Designing a minibinder against an Sm domain-containing protein

A tyrosine on one of the target's strands lay within the binding site, among hydrophobic side chains and a few charged ones. The target was a eukaryotic Sm domain-containing protein, and the binder was a helical protein of 75 residues. All structures and binding effects here were computed, not measured, and may be mistaken.

Target sequence: MASEEDGAVKEPLDLIRLSLDERIYVKLRADRELRGKLHAYDQHLNMILGEVEEVVTTTEIDDETYEEIVKTTKRQVPYLFVRGDGVILVSPPLRSA

Starting design: SRLSPEEREYLEEELEMYRETEEELEEEIEKVNREIAATYDAEELRNLRTYRSKLQFILSRNRAYIRKTEAKLAQ

The two are predicted to dock like this:
């Protein structure tokens, strides 16, 4: 499904601007995922998030079955600075009108 | 009250996170100061100064968490 009418909102910064003071999802490198309120950002996607839930996922190999074991660690962080060079994906909130 | 070993470890991990955030915010503020000094466009300057003000406010709040956590560990 293509969103051909999104030309005016295609730049990542335009979508992030609309998300100021809203909860957003940020996927980072090393399987770090963040959900938090966007307090500030710049043109390089450096961001300050508040009320942050951080989820880090690690994958290990089970010594007995040789299958992957997925472990998750969750943290609550009041403020977190996010470097833009580590951002893989930003998902703004989907608000129902 | 005295901290259990588990409670102390938890607080020490939180403190490490707060100090890492403090360092990153300080570095970002220094970077923004340099960008401000090199910028002549009025709109861009206004955006940079607004961003810096937000960074400074959050840095202050983060430092309060550091102090609170340090006080708990000193008990």
């Amino acid at each position: 499904m293509a969103s051909e009418e999104d030309g005016a909102v295609k730049e990542p910064l335009d979508l992030i601007r609309l998300s100021l003071d809203e909860r957003i999802y940020v996927k980072l490198r090393a399987d770090r995922e963040l959900r938090g309120k966007l307090h500030a950002y710049d043109q390089h996607l450096n961001m300050i998030l508040g009320e942050v839930e951080e989820v880090v996922t690690t994958t290990e190999i089970d010594d007995e079955t040789y299958e992957e074991i997925v472990k998750t660690t969750k943290r609550q962080v009041p403020y977190l600075f996010v470097r833009g060079d580590g951002v893989i994906l930003v998902s703004p909130p989907l608000r129902s009108a | 009250s005295r901290l259990s070993p588990e409670e102390r470890e938890y607080l020490e991990e939180e403190l490490e996170m707060y100090r890492e955030t403090e360092e990153e915010l300080e570095e970002e503020i220094e970077k923004v100061n340099r960008e401000i000094a090199a910028t002549y466009d009025a709109e861009e300057l206004r955006n940079l100064r607004t961003y810096r003000s937000k960074l400074q406010f959050i840095l202050s709040r983060n430092r309060a968490y550091i102090r609170k956590t340090e006080a708990k560990l000193a008990q």

That tyrosine was the target's Y79, and two binder helices lay across the surface around it. Each variant was made from the best design so far and compared with it.

The first variant was I58L/Y65L, in the binder's second helix. I58 had rested against the target's I48 and Y79, and Y65 against its P78 and Y79. Predicted binding was far weaker, with no reliable placement of the binder. Reshaping two neighbors of Y79 at once may have spoiled the fit.

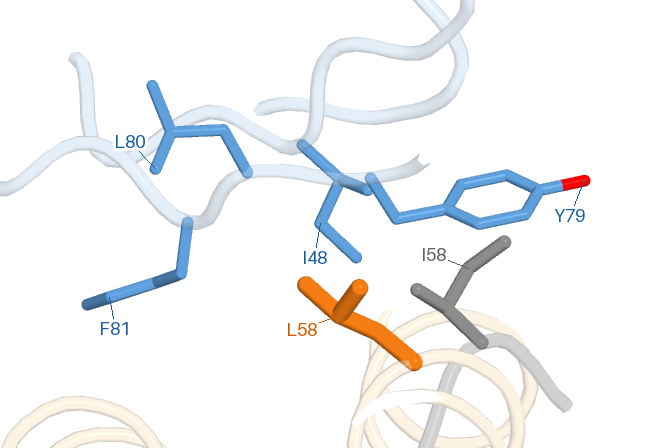
I58L beside the target's I48, Y79, L80 and F81, with the old side chain gray, the new one orange and target residues blue. These views use one predicted model apiece and draw its polar contacts as dashes; the discussion ignores those that don't recur across predictions.

K54I/I58N changed the same isoleucine and a lysine that lay against the target's A40. Predicted affinity was much lower, and the docking was again uncertain. A polar asparagine probably suited the hydrophobic patch poorly, though K54I could also have contributed.

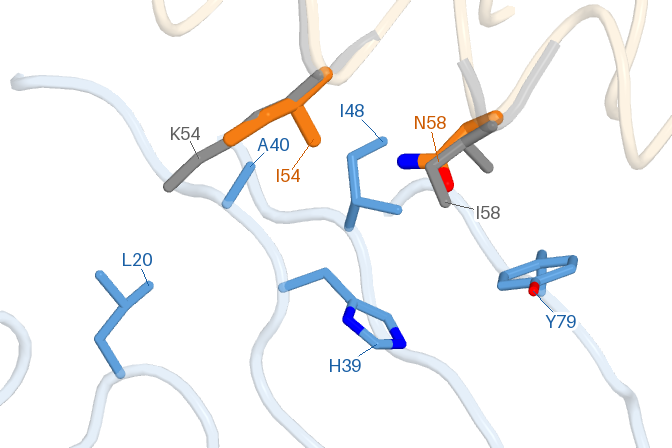
K54I/I58N laid onto the earlier design's pose, near the target's L20, H39, A40, I48 and Y79.

I58V alone trimmed one carbon from the side chain meeting the target's I48 and Y79. Predicted binding was essentially unchanged, and the starting design stayed. Valine kept both contacts, probably because it branches close to the backbone as isoleucine does.

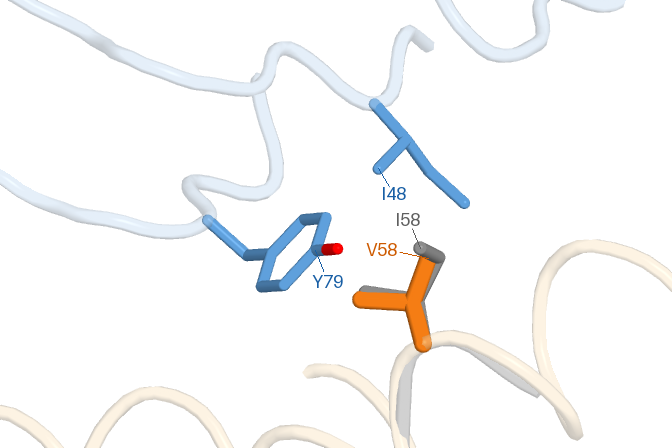
I58V with the target's I48 and Y79.

E28A removed a first-helix glutamate that touched the target's F81 and sat near its similarly charged D42. Predicted affinity hardly moved, so E28 stayed. Alanine made no lasting contact. Elsewhere, the binder's E13 and K54 gained salt bridges to the target's R75 and D21, while some second-helix packing disappeared. Gains and losses may have cancelled.

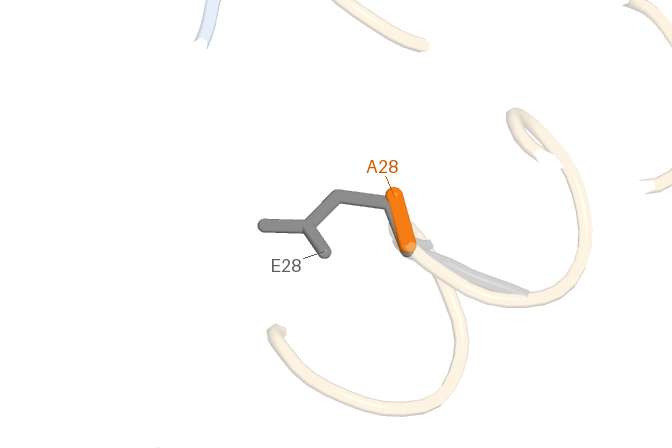
E28A, with the old binder laid onto the new pose and no target residue close enough to draw.

In M17I/T50F, the first-helix methionine had leaned on the target's R75 and V77, while the second-helix threonine had no regular partner. This was a better predicted binder and became the best design so far. I17 kept both contacts, and F50 made no persistent one. The less flexible isoleucine may have packed more readily, but neither replacement was tested alone.

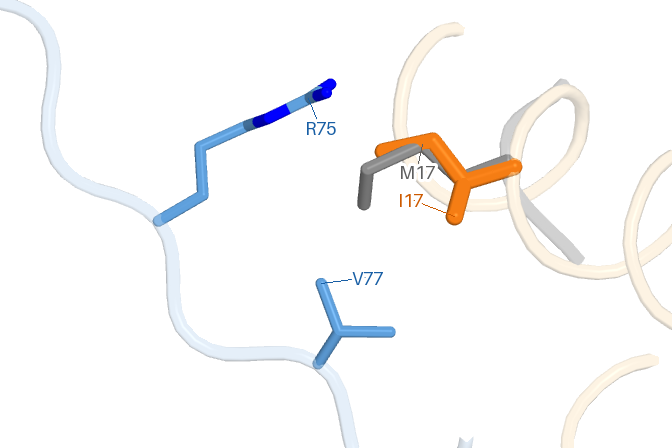
M17I with the target's R75 and V77.

I17P/L25V altered that new isoleucine and a first-helix leucine touching the target's I48 and F81. The variant was predicted to bind far more weakly. P17 lost its hold on the target, V25 reached only F81, and the binder's Y65 left Y79. Proline probably disturbed the helix, and valine seemed too short to span both partners.

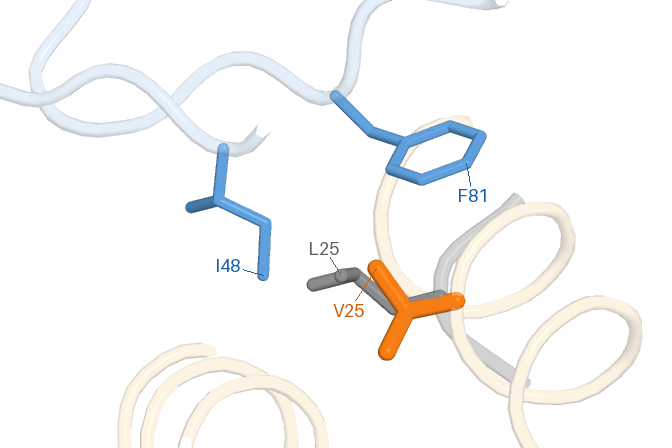
L25V with the target's I48 and F81.

Next came I17E/K31H, where I17 had met the target's R75 and V77 and K31 had grazed its N46. Predicted affinity was lower. E17 formed a salt bridge with R75 but lost V77, and H31 had no lasting partner. An exposed charge pair may have been a poor trade for hydrophobic packing.

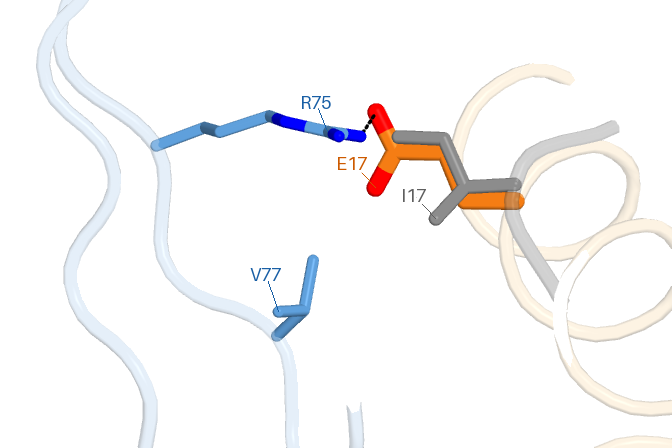
I17E with the target's R75 and V77.

K54Q/Y65H replaced the lysine on the target's A40 and the tyrosine on its P78 and Y79. Predicted binding was much weaker, and no dependable arrangement emerged. The smaller, more polar histidine may have covered those rings poorly, but the effect of losing the lysine could not be separated.

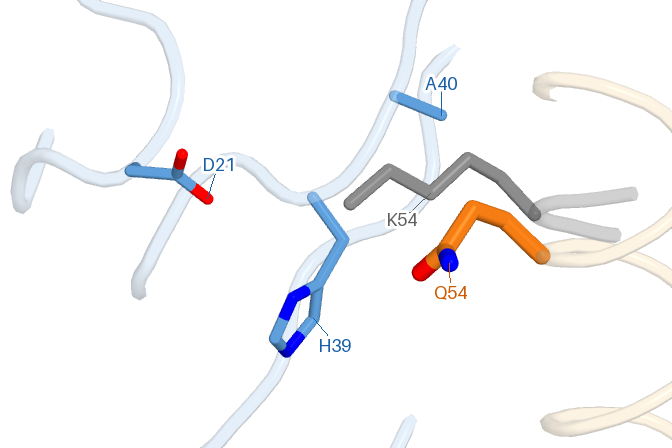
K54Q near the target's D21, H39 and A40.

T21Y enlarged a first-helix residue that had only brushed the target's Y79, L80 and F81. The result was a poorer predicted binder. Y21 packed against V77 and L80, but the binder shifted. Despite new contacts elsewhere, its I17, Y18 and E24 lost the target's V77, P78 and F81, respectively. The ring was probably too bulky for the original fit.

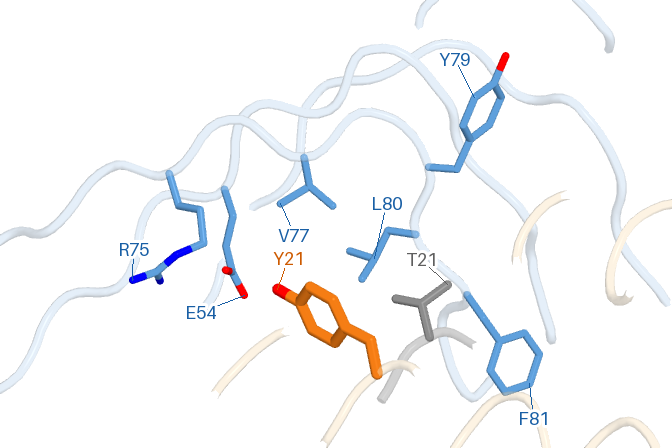
T21Y among the target's E54, R75, V77, Y79, L80 and F81.

E24Q/L48K changed a first-helix glutamate on the target's F81 and a second-helix leucine with no consistent contact. Predicted affinity was higher, and both replacements were carried forward. Q24 stayed on F81, K48 remained unengaged, and the binder's R61 gained a hydrogen bond to Y79. Making the acidic binder less negative may have helped near the target's D21 and D42.

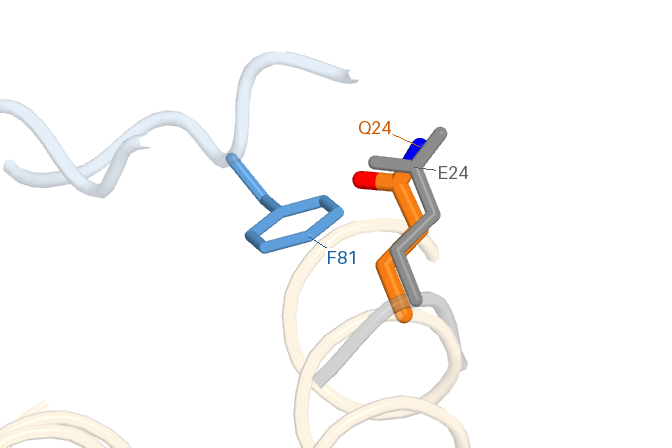
E24Q with the target's F81.

I17Y/Y65I exchanged the side chains that touched the target's R75 and V77 at one position and its P78 and Y79 at the other. Predicted binding was weaker. Y17 packed on and hydrogen-bonded to R75 but lost V77, while I65 kept both partners. Either the lost contact or the missing ring at 65 could have been responsible.

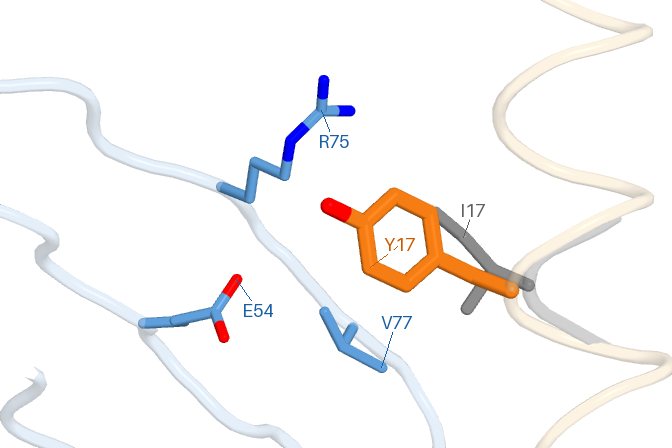
I17Y near the target's E54, R75 and V77.

In N33S/R61K, the first-helix asparagine had no stable partner, while the second-helix arginine packed against and hydrogen-bonded to the target's Y79. Predicted to bind more tightly, this became the best design so far. S33 stayed unengaged, and K61 kept only the packing, but the binder's T21 gained a hydrogen bond to the Y79 backbone. The helices may have settled more closely around that tyrosine.

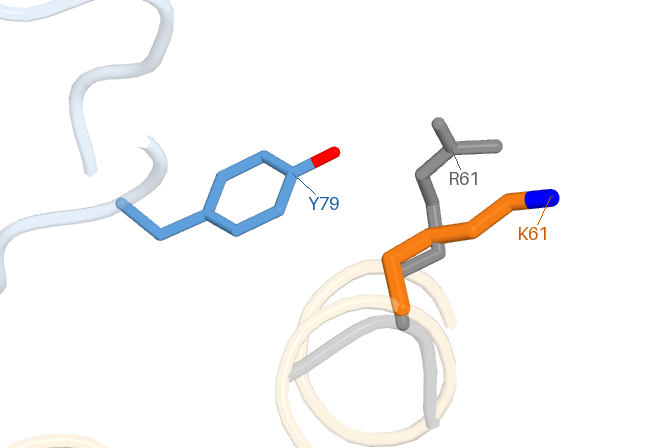
R61K with the target's Y79.

Y51N/N62Y removed a second-helix ring spanning the target's A40, Y41 and D42, and added one where asparagine had skimmed its Y79. Predicted affinity was far lower, and the binder could not be placed with any certainty. Asparagine probably could not cover the same stretch of strand, and Y62 may also have crowded Y79.

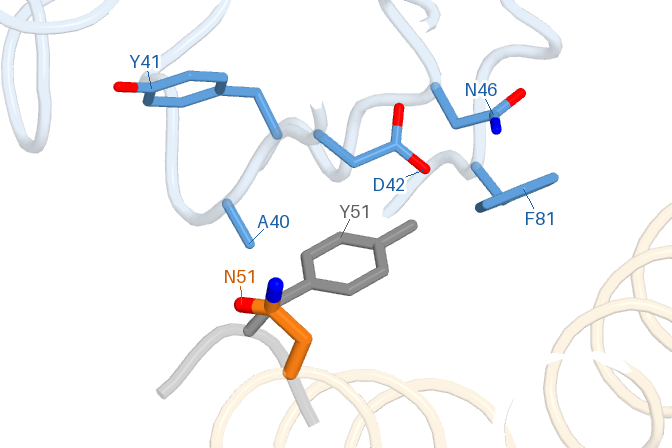
Y51N near the target's A40, Y41, D42, N46 and F81.

I17E/I58V combined two earlier replacements. By now I17 touched the target's R75, and I58 its H39, I48 and Y79. This was a much poorer predicted binder. E17 made its salt bridge and V58 kept its partners, but the binder's T21 lost both its packing and its hydrogen bond with Y79. Since valine had been tolerated earlier, glutamate was the likelier cause.

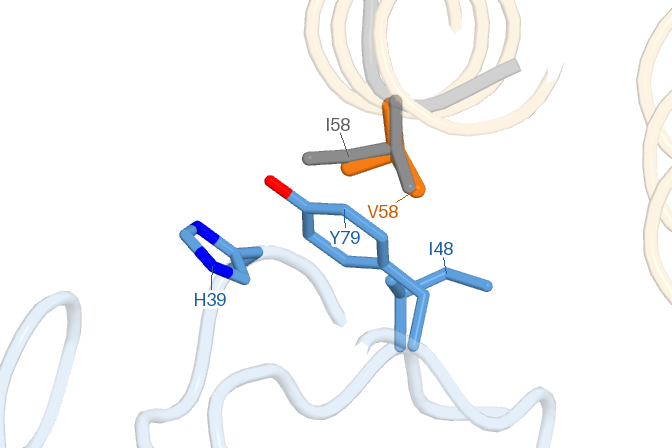
I58V with the target's H39, I48 and Y79.

F50Y/Y51K changed a phenylalanine just reaching the target's L20 and the tyrosine on its A40, Y41 and D42. Predicted binding was far weaker. Y50 had no regular contact, and K51 only grazed Y41. The binder moved, gaining salt bridges to the target's R75 and D21 but losing packing on F81, A40 and I48. This again suggested that the ring at 51 was an anchor.

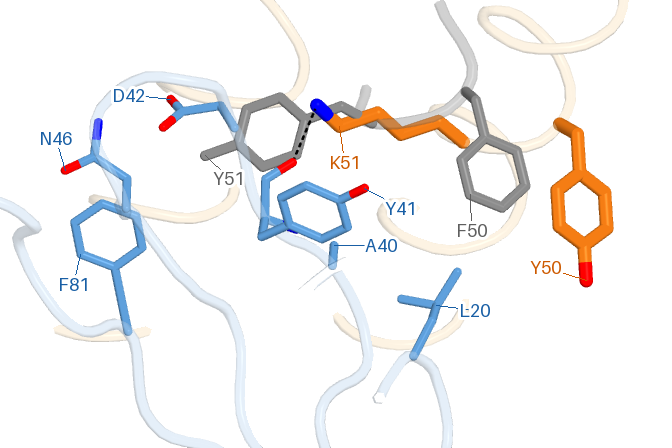
F50Y/Y51K near the target's L20, A40, Y41, D42, N46 and F81.

F50W/I58M replaced that phenylalanine beside the target's L20 and the isoleucine on its H39, I48 and Y79. Predicted affinity was much lower. Yet W50 packed against L20, A40 and Y41, and M58 kept its partners, so the contacts did not explain the result.

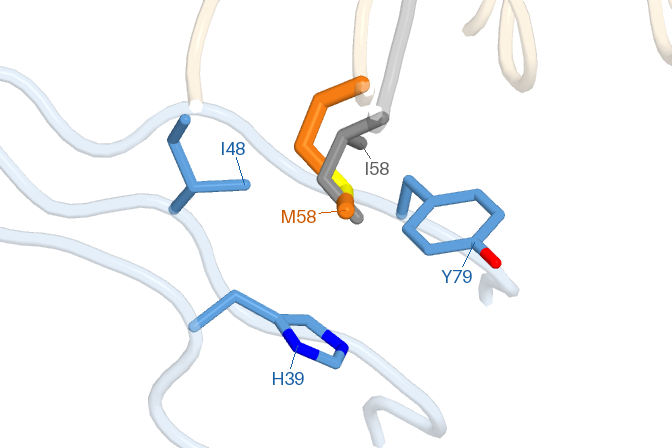
I58M with the target's H39, I48 and Y79.

L55A shortened a second-helix leucine that pressed on the target's I48. Predicted binding was stronger, and the replacement was kept. A55 made only faint contact with I48. Leucine may have crowded this spot, though the contacts gave no direct evidence of that.

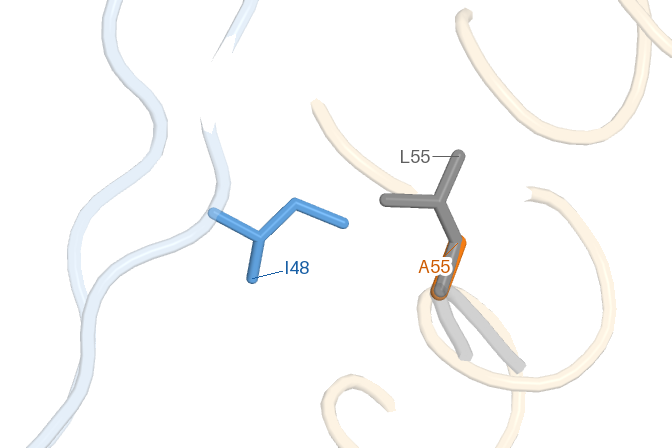
L55A with the target's I48.

T21V/I58V changed the threonine that packed on the target's Y79 and hydrogen-bonded to its backbone, along with the isoleucine on its H39, I48 and Y79. Predicted affinity was about the same, and the pair was not adopted. V21 packed against Y79 and L80, V58 kept its partners, and the binder's Y51 reached I48. The added packing may have offset the lost hydrogen bond.

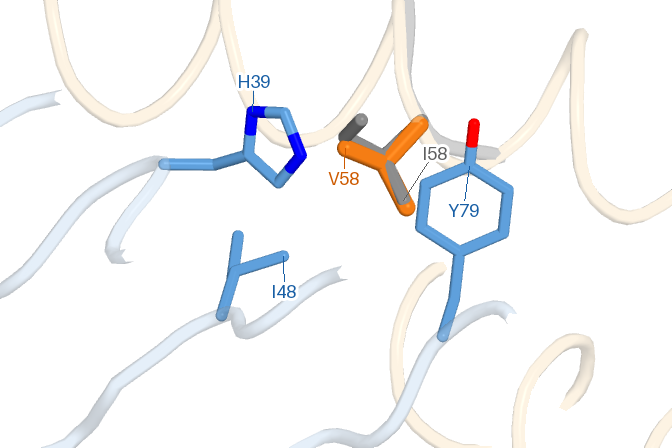
I58V beside the target's H39, I48 and Y79.

The best design overall carried M17I/E24Q/N33S/L48K/T50F/L55A/R61K. It was predicted to bind far more tightly than the starting design, with a confidently modelled interface.

Final design: SRLSPEEREYLEEELEIYRETEEQLEEEIEKVSREIAATYDAEELRNKRFYRSKAQFILSKNRAYIRKTEAKLAQ

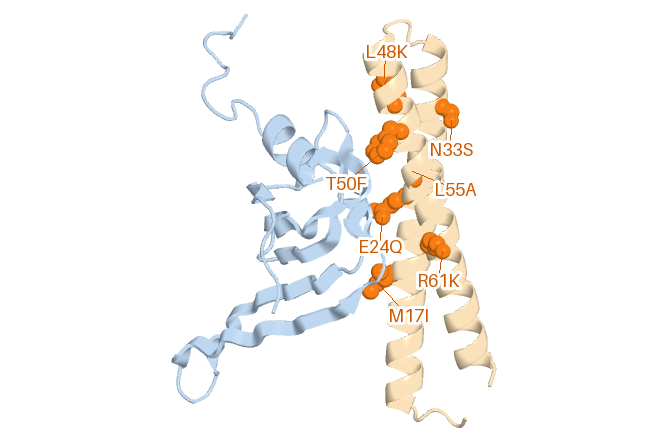
The whole final complex, with the target pale blue, the binder pale orange and side chains that differ from the start as orange spheres.

The predictions favored a binder that surrounded the target's Y79 with compact threonine or valine at 21, isoleucine or valine at 58, lysine at 61 and tyrosine at 65. They also favored tyrosine at 51 across the target's A40, Y41 and D42, isoleucine at 17 against its R75, and a small alanine at 55 beside its I48. The binder's Y18, Q24, L25 and K54 completed the packing on the target's P78, F81, I48 and A40, respectively, while E28 was dispensable. Many of these preferences came from paired replacements and remained tentative.

The predictions disfavored a bulky ring at 21, proline, glutamate or tyrosine at 17, and variants that gave up the tyrosine at 51 or 65 or put leucine, asparagine or methionine at 58. Overall, they favored well-fitted hydrophobic packing over added salt bridges or bulk.